# Mutating a nanobody against SimB

The target is SimB: MLIRLFLVLSFLTFNVFADEVDFSKVDCNSVETRKALIEEYNEILSSYGITVVDSYNQKTIQKEINKLVCYGVYKYSDGSSEYVIYKAYPNSLGELISEFKPINE

The starting nanobody, numbered sequentially like the target: QVQLQESGGGLVQAGGSLRLSCAASGYTFGFKPAGWYRQAPGKEREFVAAIAMFNLTRYADSVKGRFTISRDNAKNTVYLQMNSLKPEDTAVYYCAAALLFDGSTFDYWGQGTQVTVSS

The two are predicted to dock like this:
């Protein structure tokens, strides 16, 4: 329970994307994007004994060069669900960082 | 065990096209990073193209506008469409795949497929 209330940070690093990444054509609610984010989040969550089984009602809050923000519902293997903010952006070293931040509302 | 099997190489005239395929067994590409490298005789292996999450793609400058990487998850296969081929594209082409989304390196490699472009 408490894990889903905290910010989950991960490092999505891919050395071929060090300079500019263009998110301008991403749709956070597309089937492809929802599947990709579920796969990434499950890689992060695997050590916590819980998995994402669905995501829906995703909104693209921001999409531009070097920044993507999605907001929507994630459903977990224990039957619970919550809103999650996803962000992708480069750090000061040029590595692409991704974050999943659960929102308890 | 992970296996990457390249196919689609061969001999082609300059200006022609080829489509390389990389089928995986014991591994699912999913949305993890995958790519193509090539090595010509007497040269070091060089980056050609990569694909990652969100269909983000990157190409070596020498192939931009001529080559297209793509992925078909239903067939668990990554492709390289090579158009407007030049003799300088002659090389063995290798498929590469990352173990994790956080893949700064490629962990799995195929055995390669020969591409020969005649003038």
């Amino acid at each position: 329970m408490l894990i889903r209330l905290f910010l989950v940070l991960s490092f999505l690093t891919f050395n071929v994307f060090a300079d500019e990444v263009d998110f301008s054509k991403v749709d956070c609610n597309s089937v492809e994007t929802r599947k990709a984010l579920i796969e990434e989040y499950n890689e992060i969550l695997s050590s916590y004994g819980i998995t994402v089984v669905d995501s829906y009602n995703q909104k693209t809050i921001q999409k531009e060069i070097n920044k993507l923000v999605c907001y929507g519902v994630y459903k977990y293997s224990d039957g619970s669900s919550e809103y999650v903010i996803y962000k992708a952006y480069p750090n000061s070293l040029g590595e692409l960082i991704s974050e999943f931040k659960p929102i308890n509302e | 065990q992970v296996q990457l099997q390249e196919s689609g190489g061969g001999l082609v005239q300059a200006g022609g096209s080829l489509r390389l395929s990389c089928a995986a067994s014991g591994y699912t590409f999913g949305f993890k990073p995958a790519g193509w490298y090539r090595q010509a005789p007497g040269k070091e292996r060089e980056f050609v193209a990569a694909i990652a999450m969100f269909n983000l793609t990157r190409y070596a400058d020498s192939v931009k506008g001529r080559f297209t990487i793509s992925r078909d998850n239903a067939k668990n296969t990554v492709y390289l469409q090579m158009n407007s081929l030049k003799p300088e594209d002659t090389a063995v082409y290798y498929c590469a795949a990352a173990l994790l989304f956080d893949g700064s390196t490629f962990d799995y490699w195929g055995q390669g497929t020969q591409v020969t472009v005649s003038s």

All structures here are computed, so every effect on binding is a prediction rather than a measurement.

## 1. I51->L

The CDR2 mutation I51->L ranks lower than the starting design, which remains the parent sequence. Binder I51 only grazes target F14, and the mutant cannot be placed reliably on SimB. So slight a contact does not explain the loss.

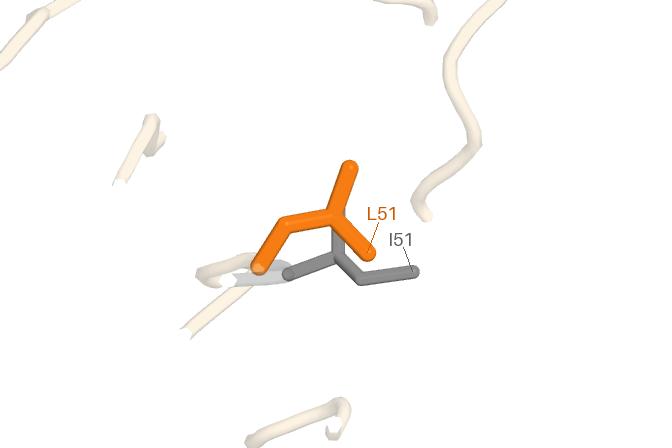
I51->L, with no target residue near enough to draw; close-ups show the old side chain in gray, the new one in orange and target residues in blue. These views use one predicted model apiece and draw its polar contacts as dashes; the description keeps to bonds found in a majority of the models.

## 2. L56->N

L56->N is predicted to weaken binding. This CDR2 leucine rests against target V21, while the asparagine's placement is uncertain. A polar amide is probably a poor partner for that hydrophobic side chain, and L56 stays.

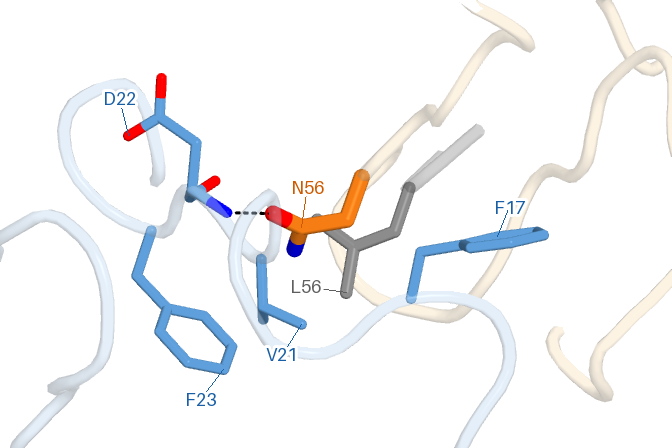
L56->N beside target F17, V21, D22 and F23.

## 3. F54->Y/L100->F/D102->P/G103->A

With F54->Y/L100->F/D102->P/G103->A, the modelled interaction gets weaker. Binder F54 sits among target F23, V26, T33, L37, L68 and Y86, a largely hydrophobic pocket where burying a hydroxyl could be costly. In CDR3, L100 meets target E43, D102 meets F11, and G103 skims T13 and F14. Proline and alanine could restrict that loop, but the mutant has no dependable structure and no one mutation can be blamed.

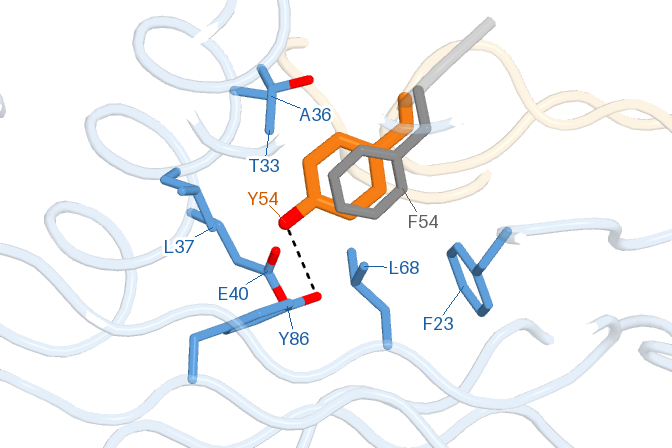
F54->Y among target F23, T33, L37, L68 and Y86.

## 4. F31->N/R58->K/F101->R/S104->E

F31->N/R58->K/F101->R/S104->E comes out behind in the prediction. In the parent sequence, F31 and F101 lie along the target's helical stretch from E32 to E43. Binder R58 hydrogen-bonds to the backbone of target V16 and forms a salt bridge with D19, while binder S104 makes a backbone hydrogen bond to target N15. Losing both aromatic rings may hurt, though the new contacts are unresolved and the effects cannot be separated.

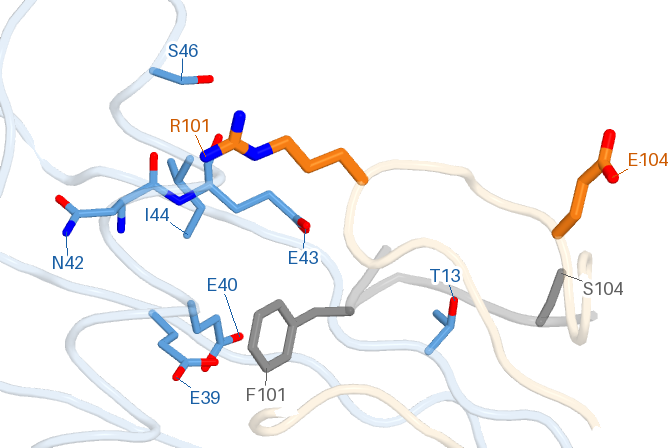
F101->R/S104->E laid onto the parent's pose, near target T13, E39, E40 and E43.

## 5. F101->L

F101->L alone is less likely to bind, by the model. The CDR3 phenylalanine lies against target E39, E40 and E43, with a backbone hydrogen bond to E43. Leucine keeps the hydrophobic character but yields no clear binding arrangement, suggesting that the ring's size or flatness matters.

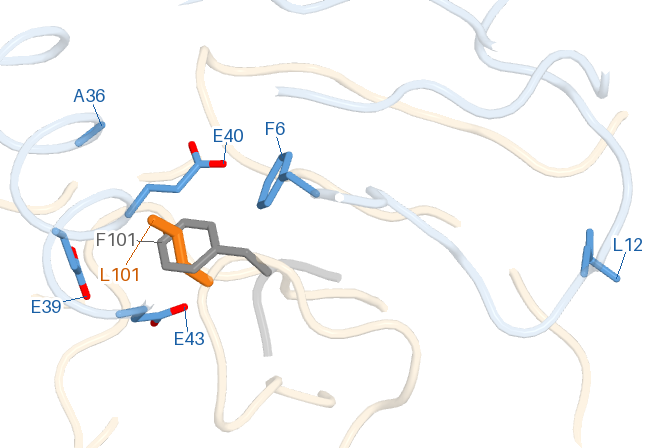
F101->L near target A36, E39, E40 and E43.

## 6. F101->K

F101->K also ranks lower, leaving the parent sequence unchanged. Lysine might seem a natural partner for target E39, E40 and E43, yet the model cannot settle on a complex. Glutamates have nonpolar methylene groups as well as charged tips, and a ring covering them may be worth more than an exposed charge pair.

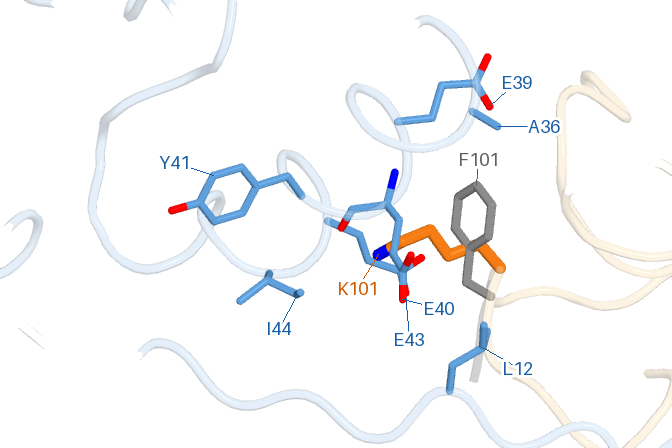
F101->K laid onto the parent's pose, beside target E39, E40 and E43.

## 7. D102->S

D102->S is predicted to strengthen binding, and this mutant becomes the parent sequence. The CDR3 aspartate leans on target F11, whereas serine only brushes F11 and E43. No strong new contact accounts for the gain. One plausible reason is the removal of a negative charge near the target's acidic helix.

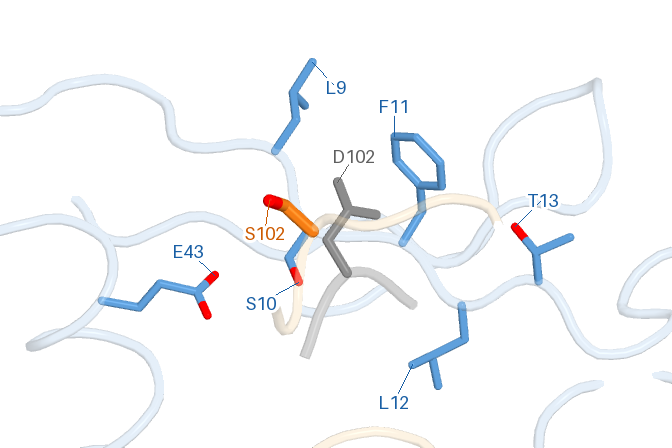
D102->S near target F11, L12 and E43.

## 8. F106->H

The mutant F106->H comes out behind the new parent sequence in the prediction. Binder F106, in CDR3, sits against target F14. The smaller, more polar histidine may support that aromatic contact less well, although its position is uncertain.

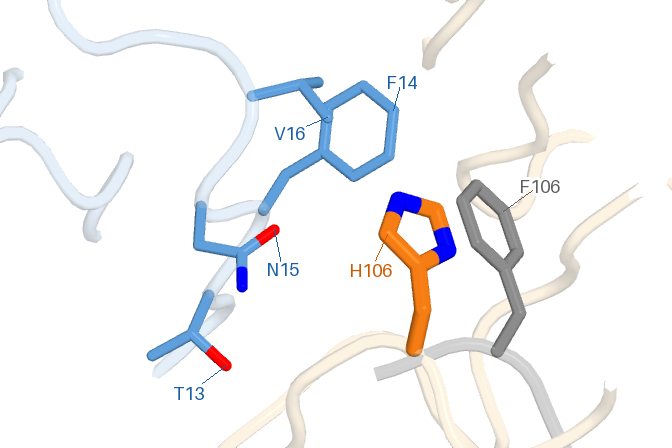
F106->H beside target T13, F14, N15 and V16.

## 9. A52->L/M53->V/F101->K/T105->S

A52->L/M53->V/F101->K/T105->S ranks far lower and is set aside. Beforehand, binder A52 touches target F14, binder M53 reaches target A36, L37 and E40, and binder T105 has no steady partner. The mutant's contacts cannot be trusted. F101->K is a suspect, being unfavorable alone, and valine may lack methionine's reach, but the result does not judge each mutation separately.

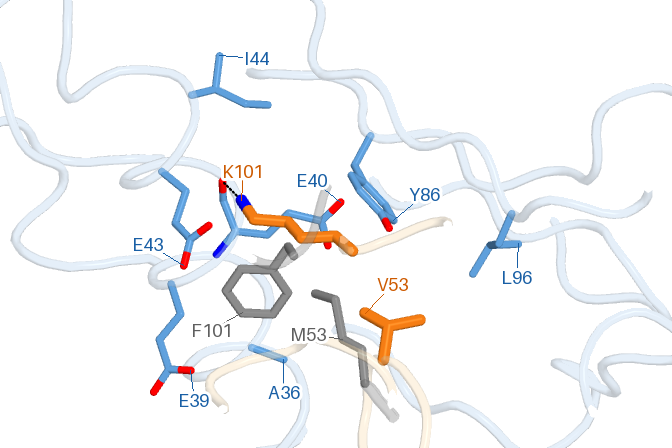
F101->K/M53->V near target A36, E39, E40 and E43.

## 10. R58->N

With R58->N, the modelled interaction gets much stronger, and the mutation joins S102 in the parent sequence. In the D102->S background, this CDR2 arginine has only glancing contact with target V16, D19 and E20. Asparagine hydrogen-bonds to the V16 backbone and nestles against V16 and F17. A neutral amide seems to fit this target loop better than a long, charged side chain.

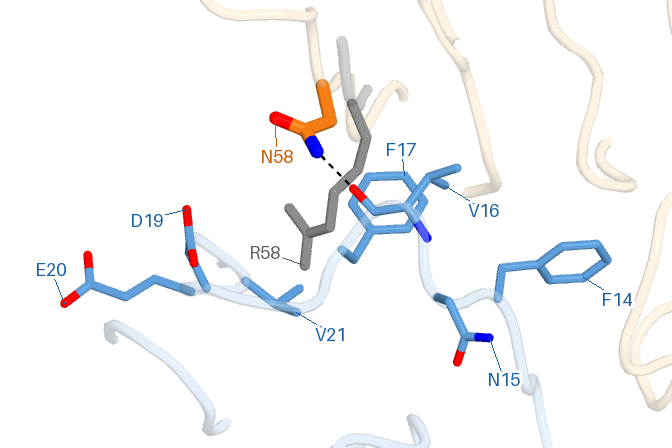
R58->N beside target V16, F17, D19 and E20.

## 11. L56->T/T57->Y/F101->L/F106->V

L56->T/T57->Y/F101->L/F106->V is far less likely to bind, by the model. It shrinks binder L56, which covers target V21 and F23, along with F101 on the target helix and F106 on target F14. Binder T57 only just reaches target F17. No reliable complex emerges, and the combined loss of hydrophobic surface is a reasonable explanation.

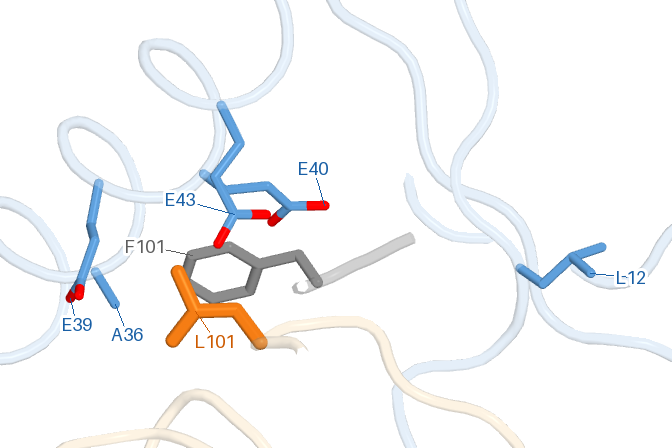
F101->L with target L12, A36, E39, E40 and E43.

## 12. G30->N/P33->T/F101->E/S104->L

G30->N/P33->T/F101->E/S104->L is predicted to weaken binding greatly. In CDR1, P33 rests on target F14, while binder G30 and S104 make only marginal contacts. A glutamate replacing F101 could be repelled by target E39, E40 and E43, but that mutation is not isolated and the mutant's placement is unknown.

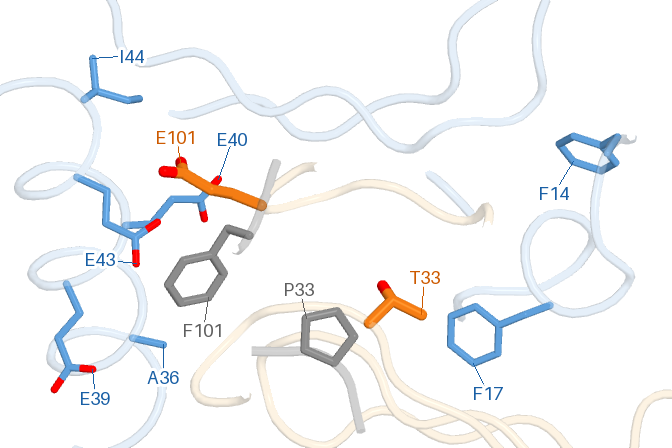
F101->E/P33->T near target F14, F17, E39, E40 and E43.

## 13. F101->R

On its own, F101->R falls far behind in the prediction, so F101 stays. The ring's contacts with target E39, E40 and E43 give way to no well-defined arrangement. As with lysine, complementary charge apparently cannot replace aromatic packing.

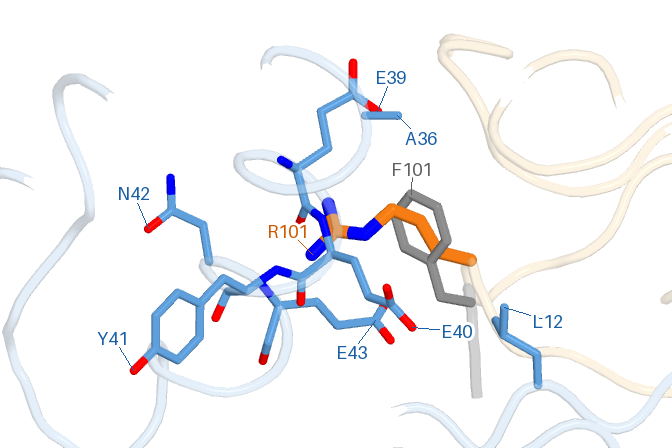
F101->R laid onto the parent's pose, beside target E39, E40 and E43.

## 14. F31->H/A52->L/N58->Q/S102->I

F31->H/A52->L/N58->Q/S102->I ranks far higher and becomes the parent sequence. In CDR1, H31 keeps phenylalanine's contacts with target K35 and A36 and its backbone hydrogen bond to E39, while its polar ring adds hydrogen bonds to E32 and E39. Binder L52 fills in against target F17 and V21, where alanine hardly reaches F17. Binder Q58 hydrogen-bonds to the target backbone at E20 instead of V16. Binder I102 trades serine's backbone hydrogen bond to target E43 for packing against the strand residues L96, I97 and S98.

The nanobody also shifts. Its K32 gains a salt bridge with target E43, its F54 reaches A36, and its L56 moves from V21 to V26. Target E43 loses its contact with binder L100 and its backbone hydrogen bond with F101. Better hydrophobic filling and new polar contacts probably both help, but credit belongs to the set. A52->L also appears in mutant 9, so a losing combination need not rule out each of its parts.

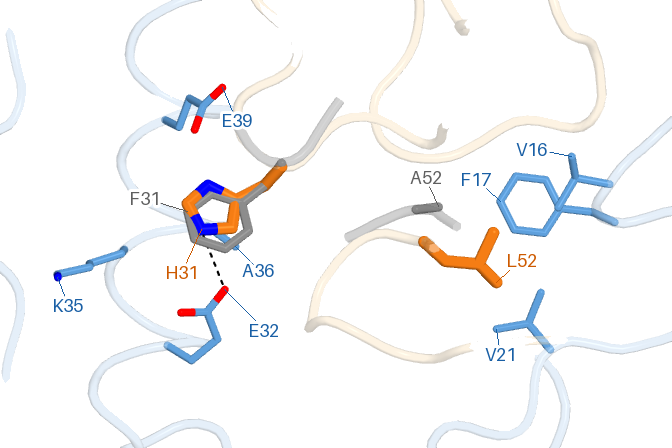
F31->H/A52->L with target F17, V21, E32, K35, A36 and E39.

## 15. F101->V

F101->V makes the modelled interaction much weaker and is not kept. Valine still touches target E39, E40 and E43, and even restores the backbone hydrogen bond to E43. However, the nanobody moves: its K32 switches from target E43 to E39, its L52 loses V21, and its L56 loses V26. New contacts from binder L100 to target E43 and binder I102 to target L12 evidently do not compensate. The larger ring may hold the nanobody where CDR2 packs best.

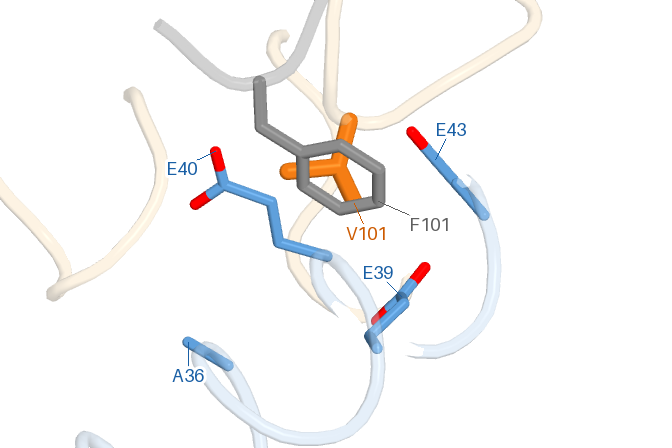
F101->V beside target A36, E39, E40 and E43.

## 16. P33->L/L52->V/F101->K/G103->W

By the model, P33->L/L52->V/F101->K/G103->W is much less likely to bind. Binder P33 and L52 both contact target F17, with L52 also reaching V21, and binder G103 lightly touches target F17 and L96. Tryptophan could crowd this region, valine could leave a gap, and the F101 ring is again lost. With no trustworthy complex, these remain possibilities.

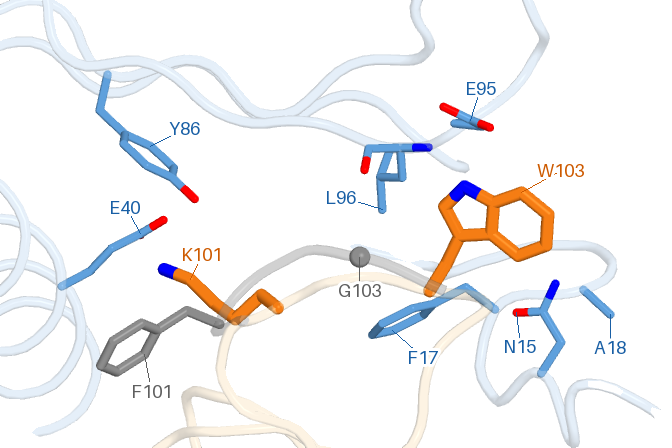
G103->W/F101->K laid onto the parent's pose, near target F17, E40, Y86 and L96.

## What SimB wants from a binder

The best design is mutant 14, which ranks far higher than the start and differs from it by F31->H/A52->L/R58->Q/D102->I.

Its sequence is: QVQLQESGGGLVQAGGSLRLSCAASGYTFGHKPAGWYRQAPGKEREFVAAILMFNLTQYADSVKGRFTISRDNAKNTVYLQMNSLKPEDTAVYYCAAALLFIGSTFDYWGQGTQVTVSS

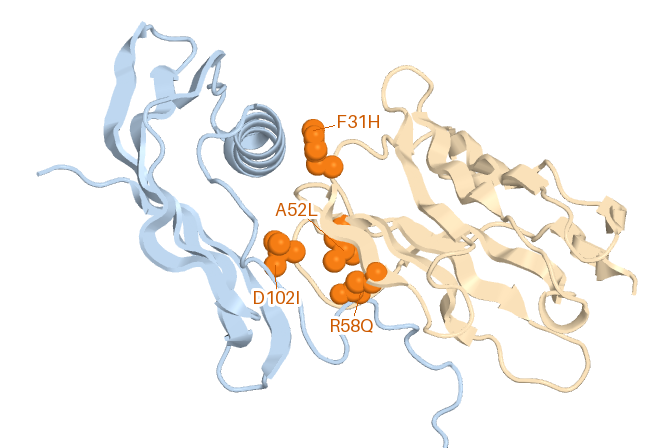
The final complex, with SimB in pale blue, the nanobody in pale orange and side chains that differ from the start as orange spheres.

In this confidently modelled interface, the predictions favor covering the target's acidic helix with binder F101 and M53, flanked by hydrogen bonds from H31 and a salt bridge from K32. They favor hydrophobic side chains in CDR2: L52 against target F17 and V21, F54 in the pocket around F23, L37 and L68, and L56 against F23 and V26. Binder position 58 suits a neutral amide that bonds to the target backbone, and position 102 an uncharged residue, with isoleucine reaching target L96 to S98. H31, L52, Q58 and I102 are supported only as a group.

The predictions argue against asparagine at binder position 56, aspartate at 102, histidine at 106 and leucine at 51. Most consistently, they argue against replacing F101, whether with a smaller aliphatic residue or with a positive charge, however acidic its surroundings look.